The target was a head-tail adaptor protein from Bacillota.

Target sequence: MFVANIVPGQGFQEIQIKTKSTAKSDAGRVVNEGYKLTTKTFWGIVAEASQREKEEWKQNQHPITHTVVQYGAGVKAKATDYLVLPDGRRFYVQGVDNAGSLNVSMLYYVEERFDIK

Starting minibinder sequence: SISLEKAEKVYNLTMYGIPRMGKMVEAEAAKMDPKEREKVVREFREQAKRDRAKLDKMMEVAKAADAAANQ

The predicted pose of the binder on its target:
Amino acid sequence: MFVANIVPGQGFQEIQIKTKSTAKSDAGRVVNEGYKLTTKTFWGIVAEASQREKEEWKQNQHPITHTVVQYGAGVKAKATDYLVLPDGRRFYVQGVDNAGSLNVSMLYYVEERFDIK
Amino acid sequence: SISLEKAEKVYNLTMYGIPRMGKMVEAEAAKMDPKEREKVVREFREQAKRDRAKLDKMMEVAKAADAAANQ
Repeated sequence: MFVANIVPGQGFQEIQIKTKSTAKSDAGRVVNEGYKLTTKTFWGIVAEASQREKEEWKQNQHPITHTVVQYGAGVKAKATDYLVLPDGRRFYVQGVDNAGSLNVSMLYYVEERFDIK
Repeated sequence: SISLEKAEKVYNLTMYGIPRMGKMVEAEAAKMDPKEREKVVREFREQAKRDRAKLDKMMEVAKAADAAANQ
């Protein structure tokens, strides 16, 4: 049985999505403006990834440290987004899974990063 | 189909989250007039009931698939 290694009440958090901002130049070319905080949030729980999950994702050259389970599926993050916790910790989204296609929860495979502004 | 390991993670964490979301919904609803408050809470409880049923079925399917794969 898998059990999340988090303190109750601290584990269920409102998580914010930061995504890359793009714009078009006068020539119509897409220009990357960096990461911006969106108005999108979801409620979820962060858990350390298992050793099996870490190894699997490392072999695909998309290393992870944690998984995030979102309750609900109305607001979705995508790969290359960052998830930002209330305490300021930031997680880069490596992969997204719509848990059995039930639209009840989303599962994110993420890597904690410390160098995002 | 979802693997049993993935299904267990999603099930356990979502089932943990549903009653906690309910507390948040009730707190936000307390800021509304009484008629809207009752509607918001009822709608969440009905959605939570459906969500729990879907999660139970997901676990049933995942367990059956895991058992078949290990024959």

All structures and effects on binding described here were computed, and none was tested by experiment.

In the first step, the binder bearing I2M+L13I+R20M was predicted to bind less strongly than the parent sequence. Binder M2 kept target A99 but lost G100. Binder I13 added target F12 to the I45 and V69 that leucine had touched, while M20 gave up arginine's contact with F12. Binder M21 also left F12, and D51 lost its hydrogen bond to target Y71. These losses around two aromatic rings may have outweighed the gain.

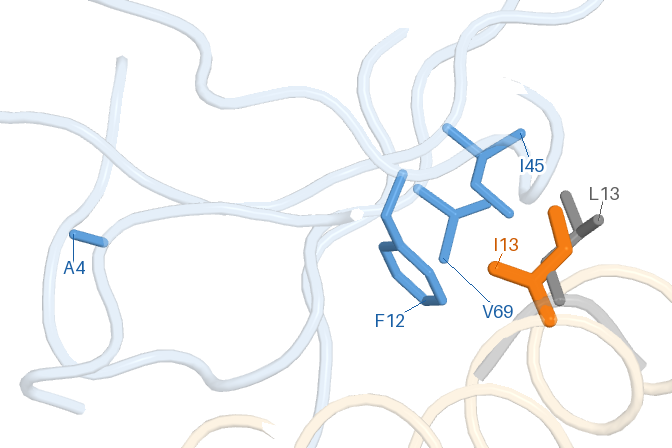
Binder edit L13I near target F12, I45 and V69, with the old side chain gray, the new one orange and target residues blue. Only one of the repeated predictions is pictured each time, with dashes for its possible hydrogen bonds; the text follows the consensus of the predictions, so the two can differ.

K9W+L13I+K54W vs. the parent sequence gave the parent a large predicted advantage. The variant could not be placed reliably, so its contacts were unknown. Binder K9 had formed a salt bridge with target E53 and a hydrogen bond to T67, and K54 had rested against target V104. Tryptophan, bulky and uncharged, could not have reproduced that salt bridge.

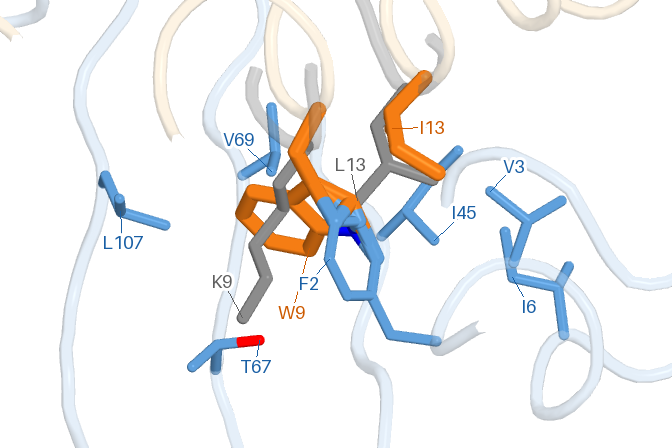
Binder edits K9W and L13I near target I45, T67, V69 and L107.

L13A+L55Y probably left the binder holding the target more tightly. Binder A13 still reached target I45 and V69 despite its smaller size. Where binder L55 had touched only target V104, tyrosine added contact with Y71 and hydrogen bonds to S105 and the backbone of G72 and V104. Binder T14 lost its hold on target Y71 and S105. A ring bearing a hydroxyl plausibly suited this partly polar patch, though neither edit was tested alone. The variant became the parent sequence.

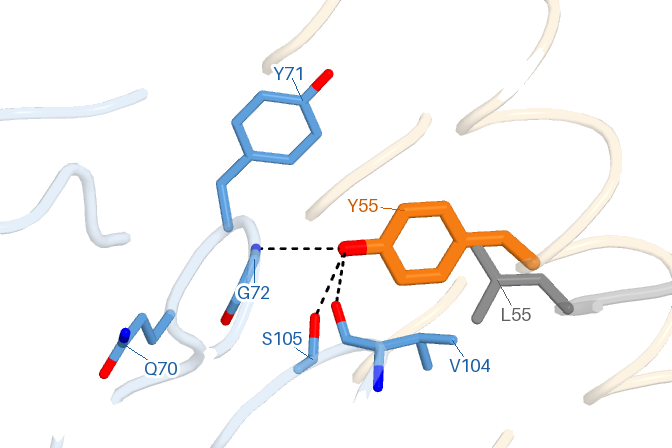
Binder edit L55Y near target Y71, G72, V104 and S105.

With G17Q+E28K in place, modeled binding was far weaker than for the parent sequence. Binder G17 had only grazed target F12 and I45, whereas glutamine lay against both and against G11. Binder K28 gained a salt bridge with target E14. Binder Y55 lost its hydrogen bond to target S105, and Y16 left target G11, but these changes hardly explained so large a drop.

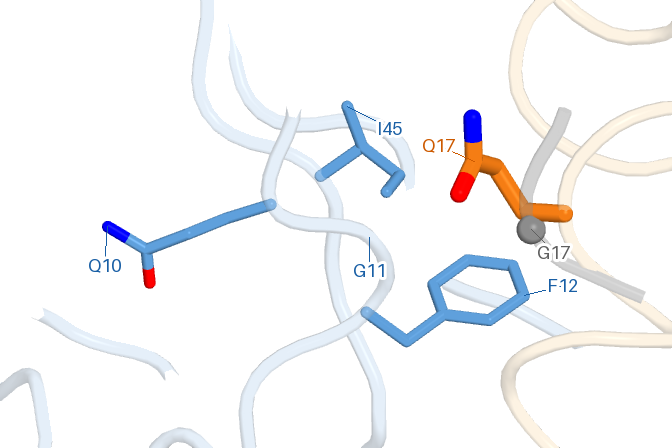
Binder edit G17Q near target G11, F12 and I45.

Bearing V25T+K63R, the binder was expected to bind much less strongly. Neither position touched the target consistently, before or after. The binder nevertheless shifted, and its M21 came away from target F12 and W43. Losing that hydrophobic contact may have been costly, although the cause of the shift was unclear.

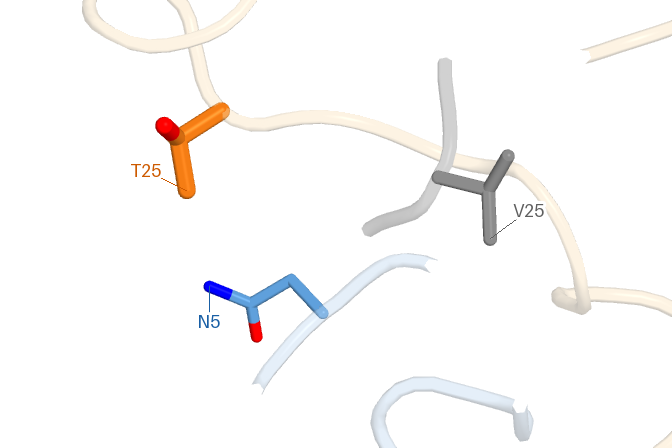
Binder edit V25T near target N5, with the old binder laid onto the new pose.

Between V25T+Y55L+D66E and the parent sequence, the prediction strongly favored the parent. Leucine at binder position 55 kept target V104 but gave up Y71 and all of tyrosine's hydrogen bonds. Binder T25 and E66 made no lasting target contact. The binder moved, and its T14 regained target Y71, which apparently did not compensate in this variant.

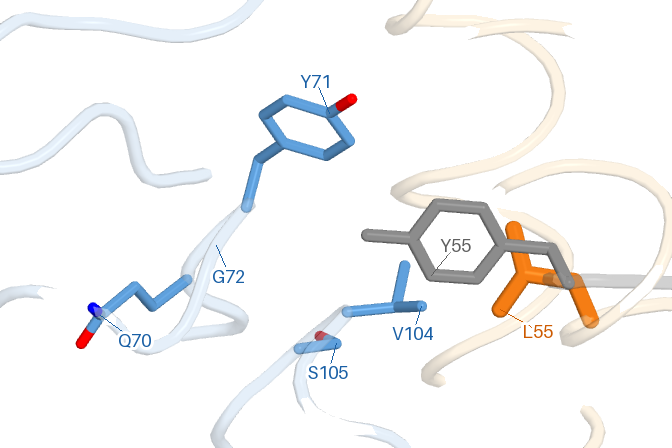
Binder edit Y55L near target Y71, G72, V104 and S105.

K6Q+Y16L probably left binding much looser. Binder Q6 stayed against target L107 but exchanged lysine's salt bridge with D97 for a hydrogen bond to Y109. Binder Y16 had touched target G11, whereas leucine only brushed V3, and binder Y55 lost its bond to target S105. A neutral amide may have been a poor substitute for a positive charge beside the aspartate.

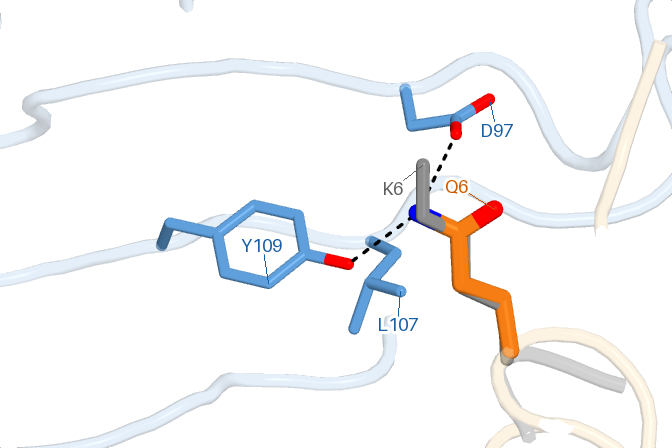
Binder edit K6Q near target D97, L107 and Y109.

With K6D+D51W in place, predicted binding fell far below that of the parent sequence, and no dependable arrangement of the complex emerged. Binder D6 would have put a negative charge where lysine had paired with target D97. Binder W51 removed the carboxylate that had hydrogen-bonded to target Y71. Either change could have been damaging.

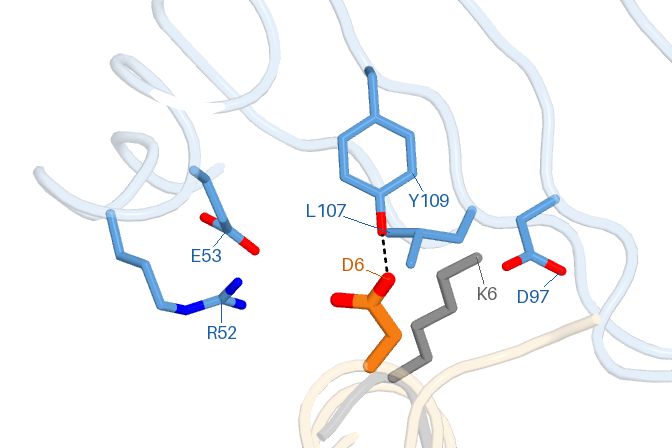
Binder edit K6D near target D97, L107 and Y109.

Bearing I2Q+K9M+Y16H, the binder was predicted to bind far less strongly. Its position on the target was too uncertain to read contacts. In the parent sequence, binder I2 had lain against target A99 and G100, and Y16 against target G11. Methionine at position 9 offered a flexible chain like lysine's, but lacked the charged tip that had engaged target E53 and T67.

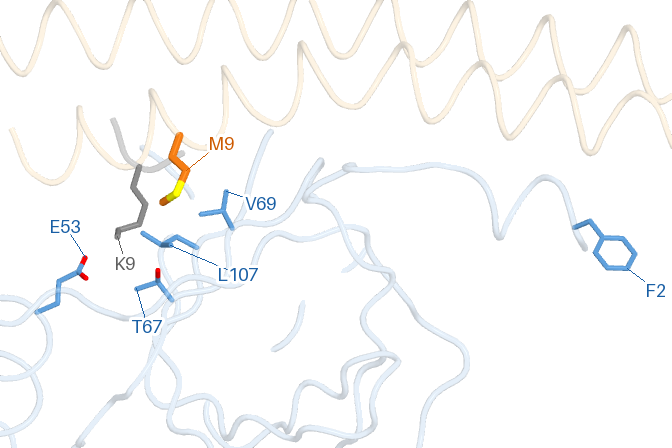
Binder edit K9M near target E53, T67, V69 and L107.

K9H+M58K vs. the parent sequence came out heavily for the parent in the calculation, again without a trustworthy complex. Histidine, shorter and mostly neutral, was unlikely to replace binder K9's pairing with target E53. The other edit put a charge where binder M58 had made a hydrophobic contact with target L102.

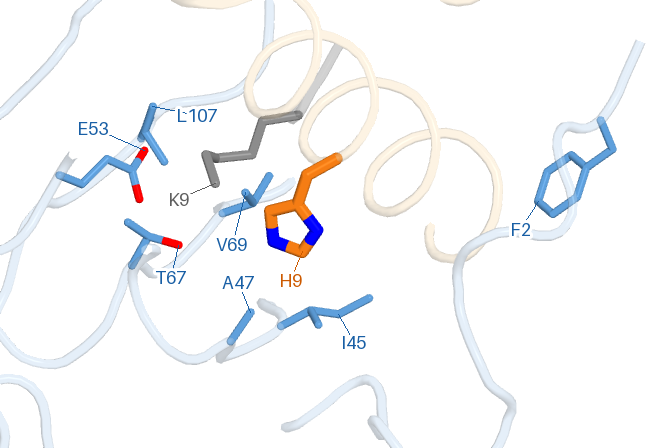
Binder edit K9H near target E53, T67 and L107.

E5S+K9Y probably loosened the binder's grip. Binder S5 lost glutamate's salt bridge with target R52, though it also removed a like charge near E53. Binder Y9 kept the hydrogen bond to target T67 and the contact with L107, and added V69, but had no salt bridge with E53. The extra nonpolar contact seemed insufficient to repay two lost charge pairs.

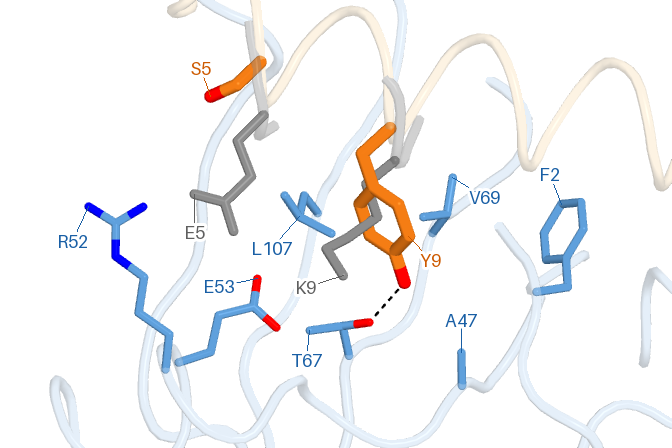
Binder edits K9Y and E5S near target R52, E53, T67, V69 and L107.

With G17A+I18V+A48P in place, computed binding was much weaker than for the parent sequence, and the binder's placement was unresolved. Binder G17 had sat close to target F12 and I45, I18 had pressed against target Y71, and A48 had skimmed the same ring. Valine shortened the side chain facing Y71, and proline may have distorted the binder's second helix.

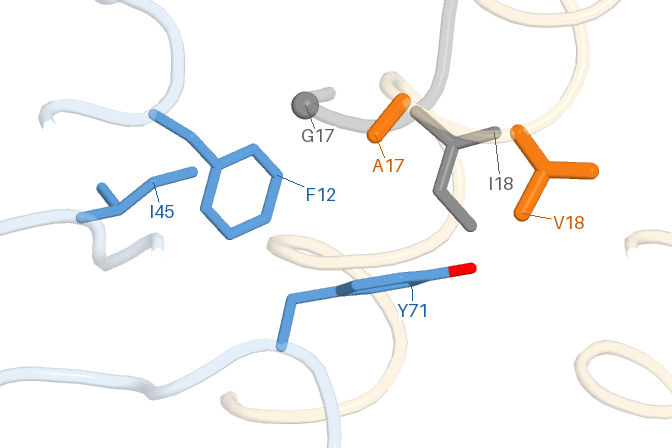
Binder edits G17A and I18V near target F12, I45 and Y71.

Bearing G17Q+Y55L+D66E, the binder was predicted to bind more strongly. It settled in a shifted position, with its Q17 against target F12, I45 and Y71 and hydrogen-bonded to the backbone of V69 and Y71. Binder L55 kept only target V104, E66 stayed clear of the target, and E5 gained a hydrogen bond to target S50.

This variant differed from the much weaker V25T+Y55L+D66E only in having Q17 and V25. Glutamine's amide, able to both donate and accept hydrogen bonds, offered a plausible explanation. It had made no such backbone bonds in G17Q+E28K, where Y55 was present, so its value appeared to depend on context. All three edits entered the parent sequence.

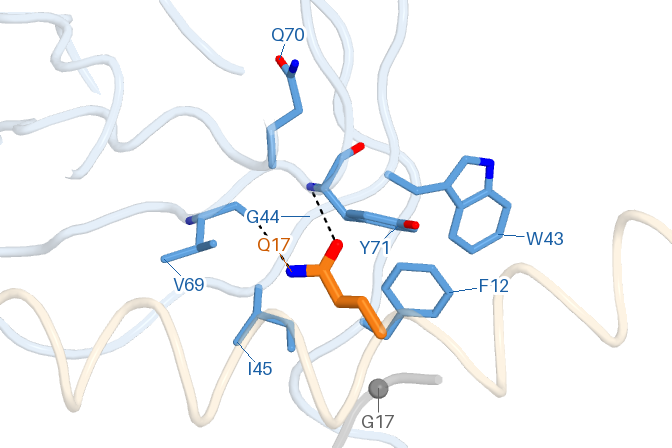
Binder edit G17Q near target F12, I45, V69 and Y71.

V25T+E28K vs. the new parent sequence gave the predicted advantage to the variant. Neither position held a stable target contact before or after, and the earlier salt bridge from binder K28 to target E14 did not appear. Binder M21 gained target W43, while E5 packed less closely with target R52. Both edits had appeared in much weaker variants, so any benefit was probably indirect and specific to this background. Both were carried forward.

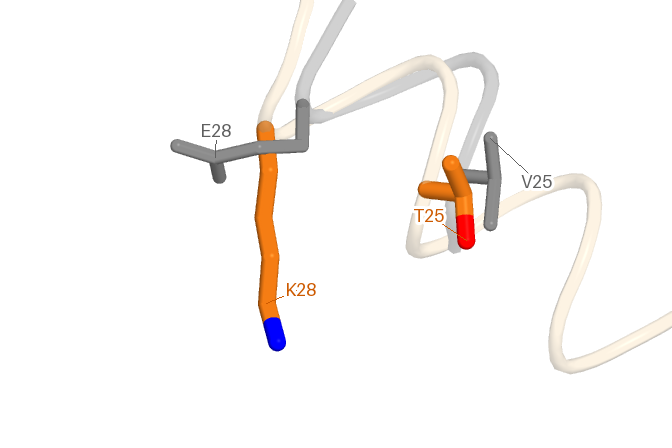
Binder edits V25T and E28K, with no target residue close enough to be drawn.

I2V+R20E+K54R probably left the binder attached less tightly. Binder V2 touched target A99 instead of G100, and E20 stayed against target F12 as arginine had. Binder R54 kept target V104 but lost lysine's contact with L102 and its hydrogen bond to that residue's backbone. Binder A13, T14 and Y16 also lost target I45, Y71 and F12, respectively. Keeping the positive charge at position 54 had not preserved the fit to the target loop.

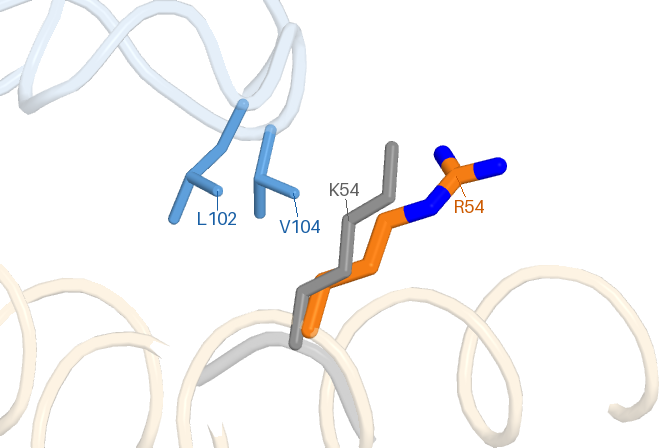
Binder edit K54R near target L102 and V104.

With K6I+A13L+A48L in place, binding was expected to be far weaker than for the parent sequence, and no reliable docking was obtained. Isoleucine removed the charge that had paired binder K6 with target D97. The leucines added bulk at binder position 13, facing target I45 and V69, and position 48, beside target Y71. Crowding was possible, although the starting binder had accommodated L13.

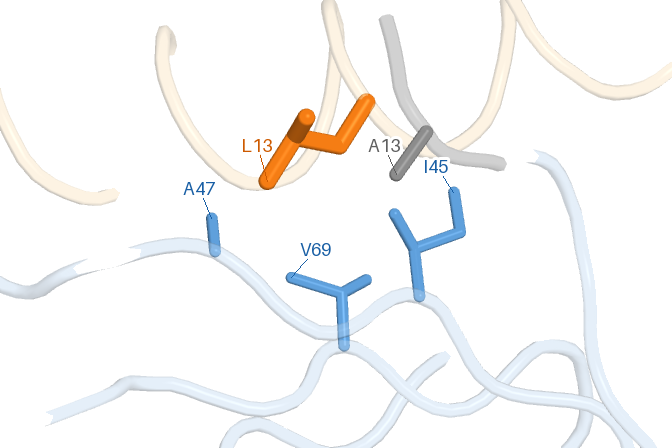
Binder edit A13L near target I45, A47 and V69.

The best design was the parent sequence left by V25T+E28K, predicted to bind far more strongly than the start. It carried L13A+G17Q+V25T+E28K+D66E, with position 55 restored to leucine.

Final sequence: SISLEKAEKVYNATMYQIPRMGKMTEAKAAKMDPKEREKVVREFREQAKRDRAKLDKMMEVAKAAEAAANQ

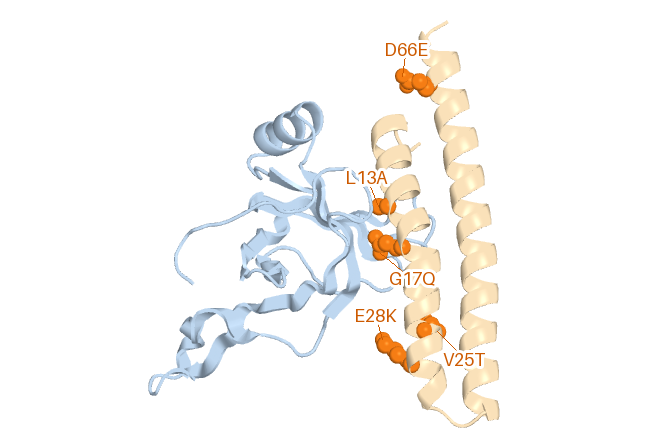
The final complex, with the target pale blue, the binder pale orange and side chains that differ from the start as orange spheres.

Overall, the predictions favored a first helix with complementary charges: binder E5 for target R52, K6 for target D97, and K9 for target E53 and T67. Every variant replacing one of these fared worse, though each carried other edits. Further along, they favored a small A13 against target I45 and V69, and a Q17 positioned to bond with the backbone of target V69 and Y71. Binder Y16, I18, R20, M21, M24 and F44 supplied broad, largely nonpolar contact with target F12, W43 and Y71.

On the second helix, the favored arrangement had binder D51 accepting a hydrogen bond from target Y71, K54 bonding to the backbone of target L102, and hydrophobic L55 and M58 covering target V104 and L102. The predictions argued against combinations that removed the salt bridges, put tryptophan at binder position 51 or 54, or put proline or leucine at 48. They also cautioned against assuming that an edit would transfer between backgrounds, since G17Q, V25T, E28K, Y55L and D66E each appeared in both stronger and weaker modeled binders.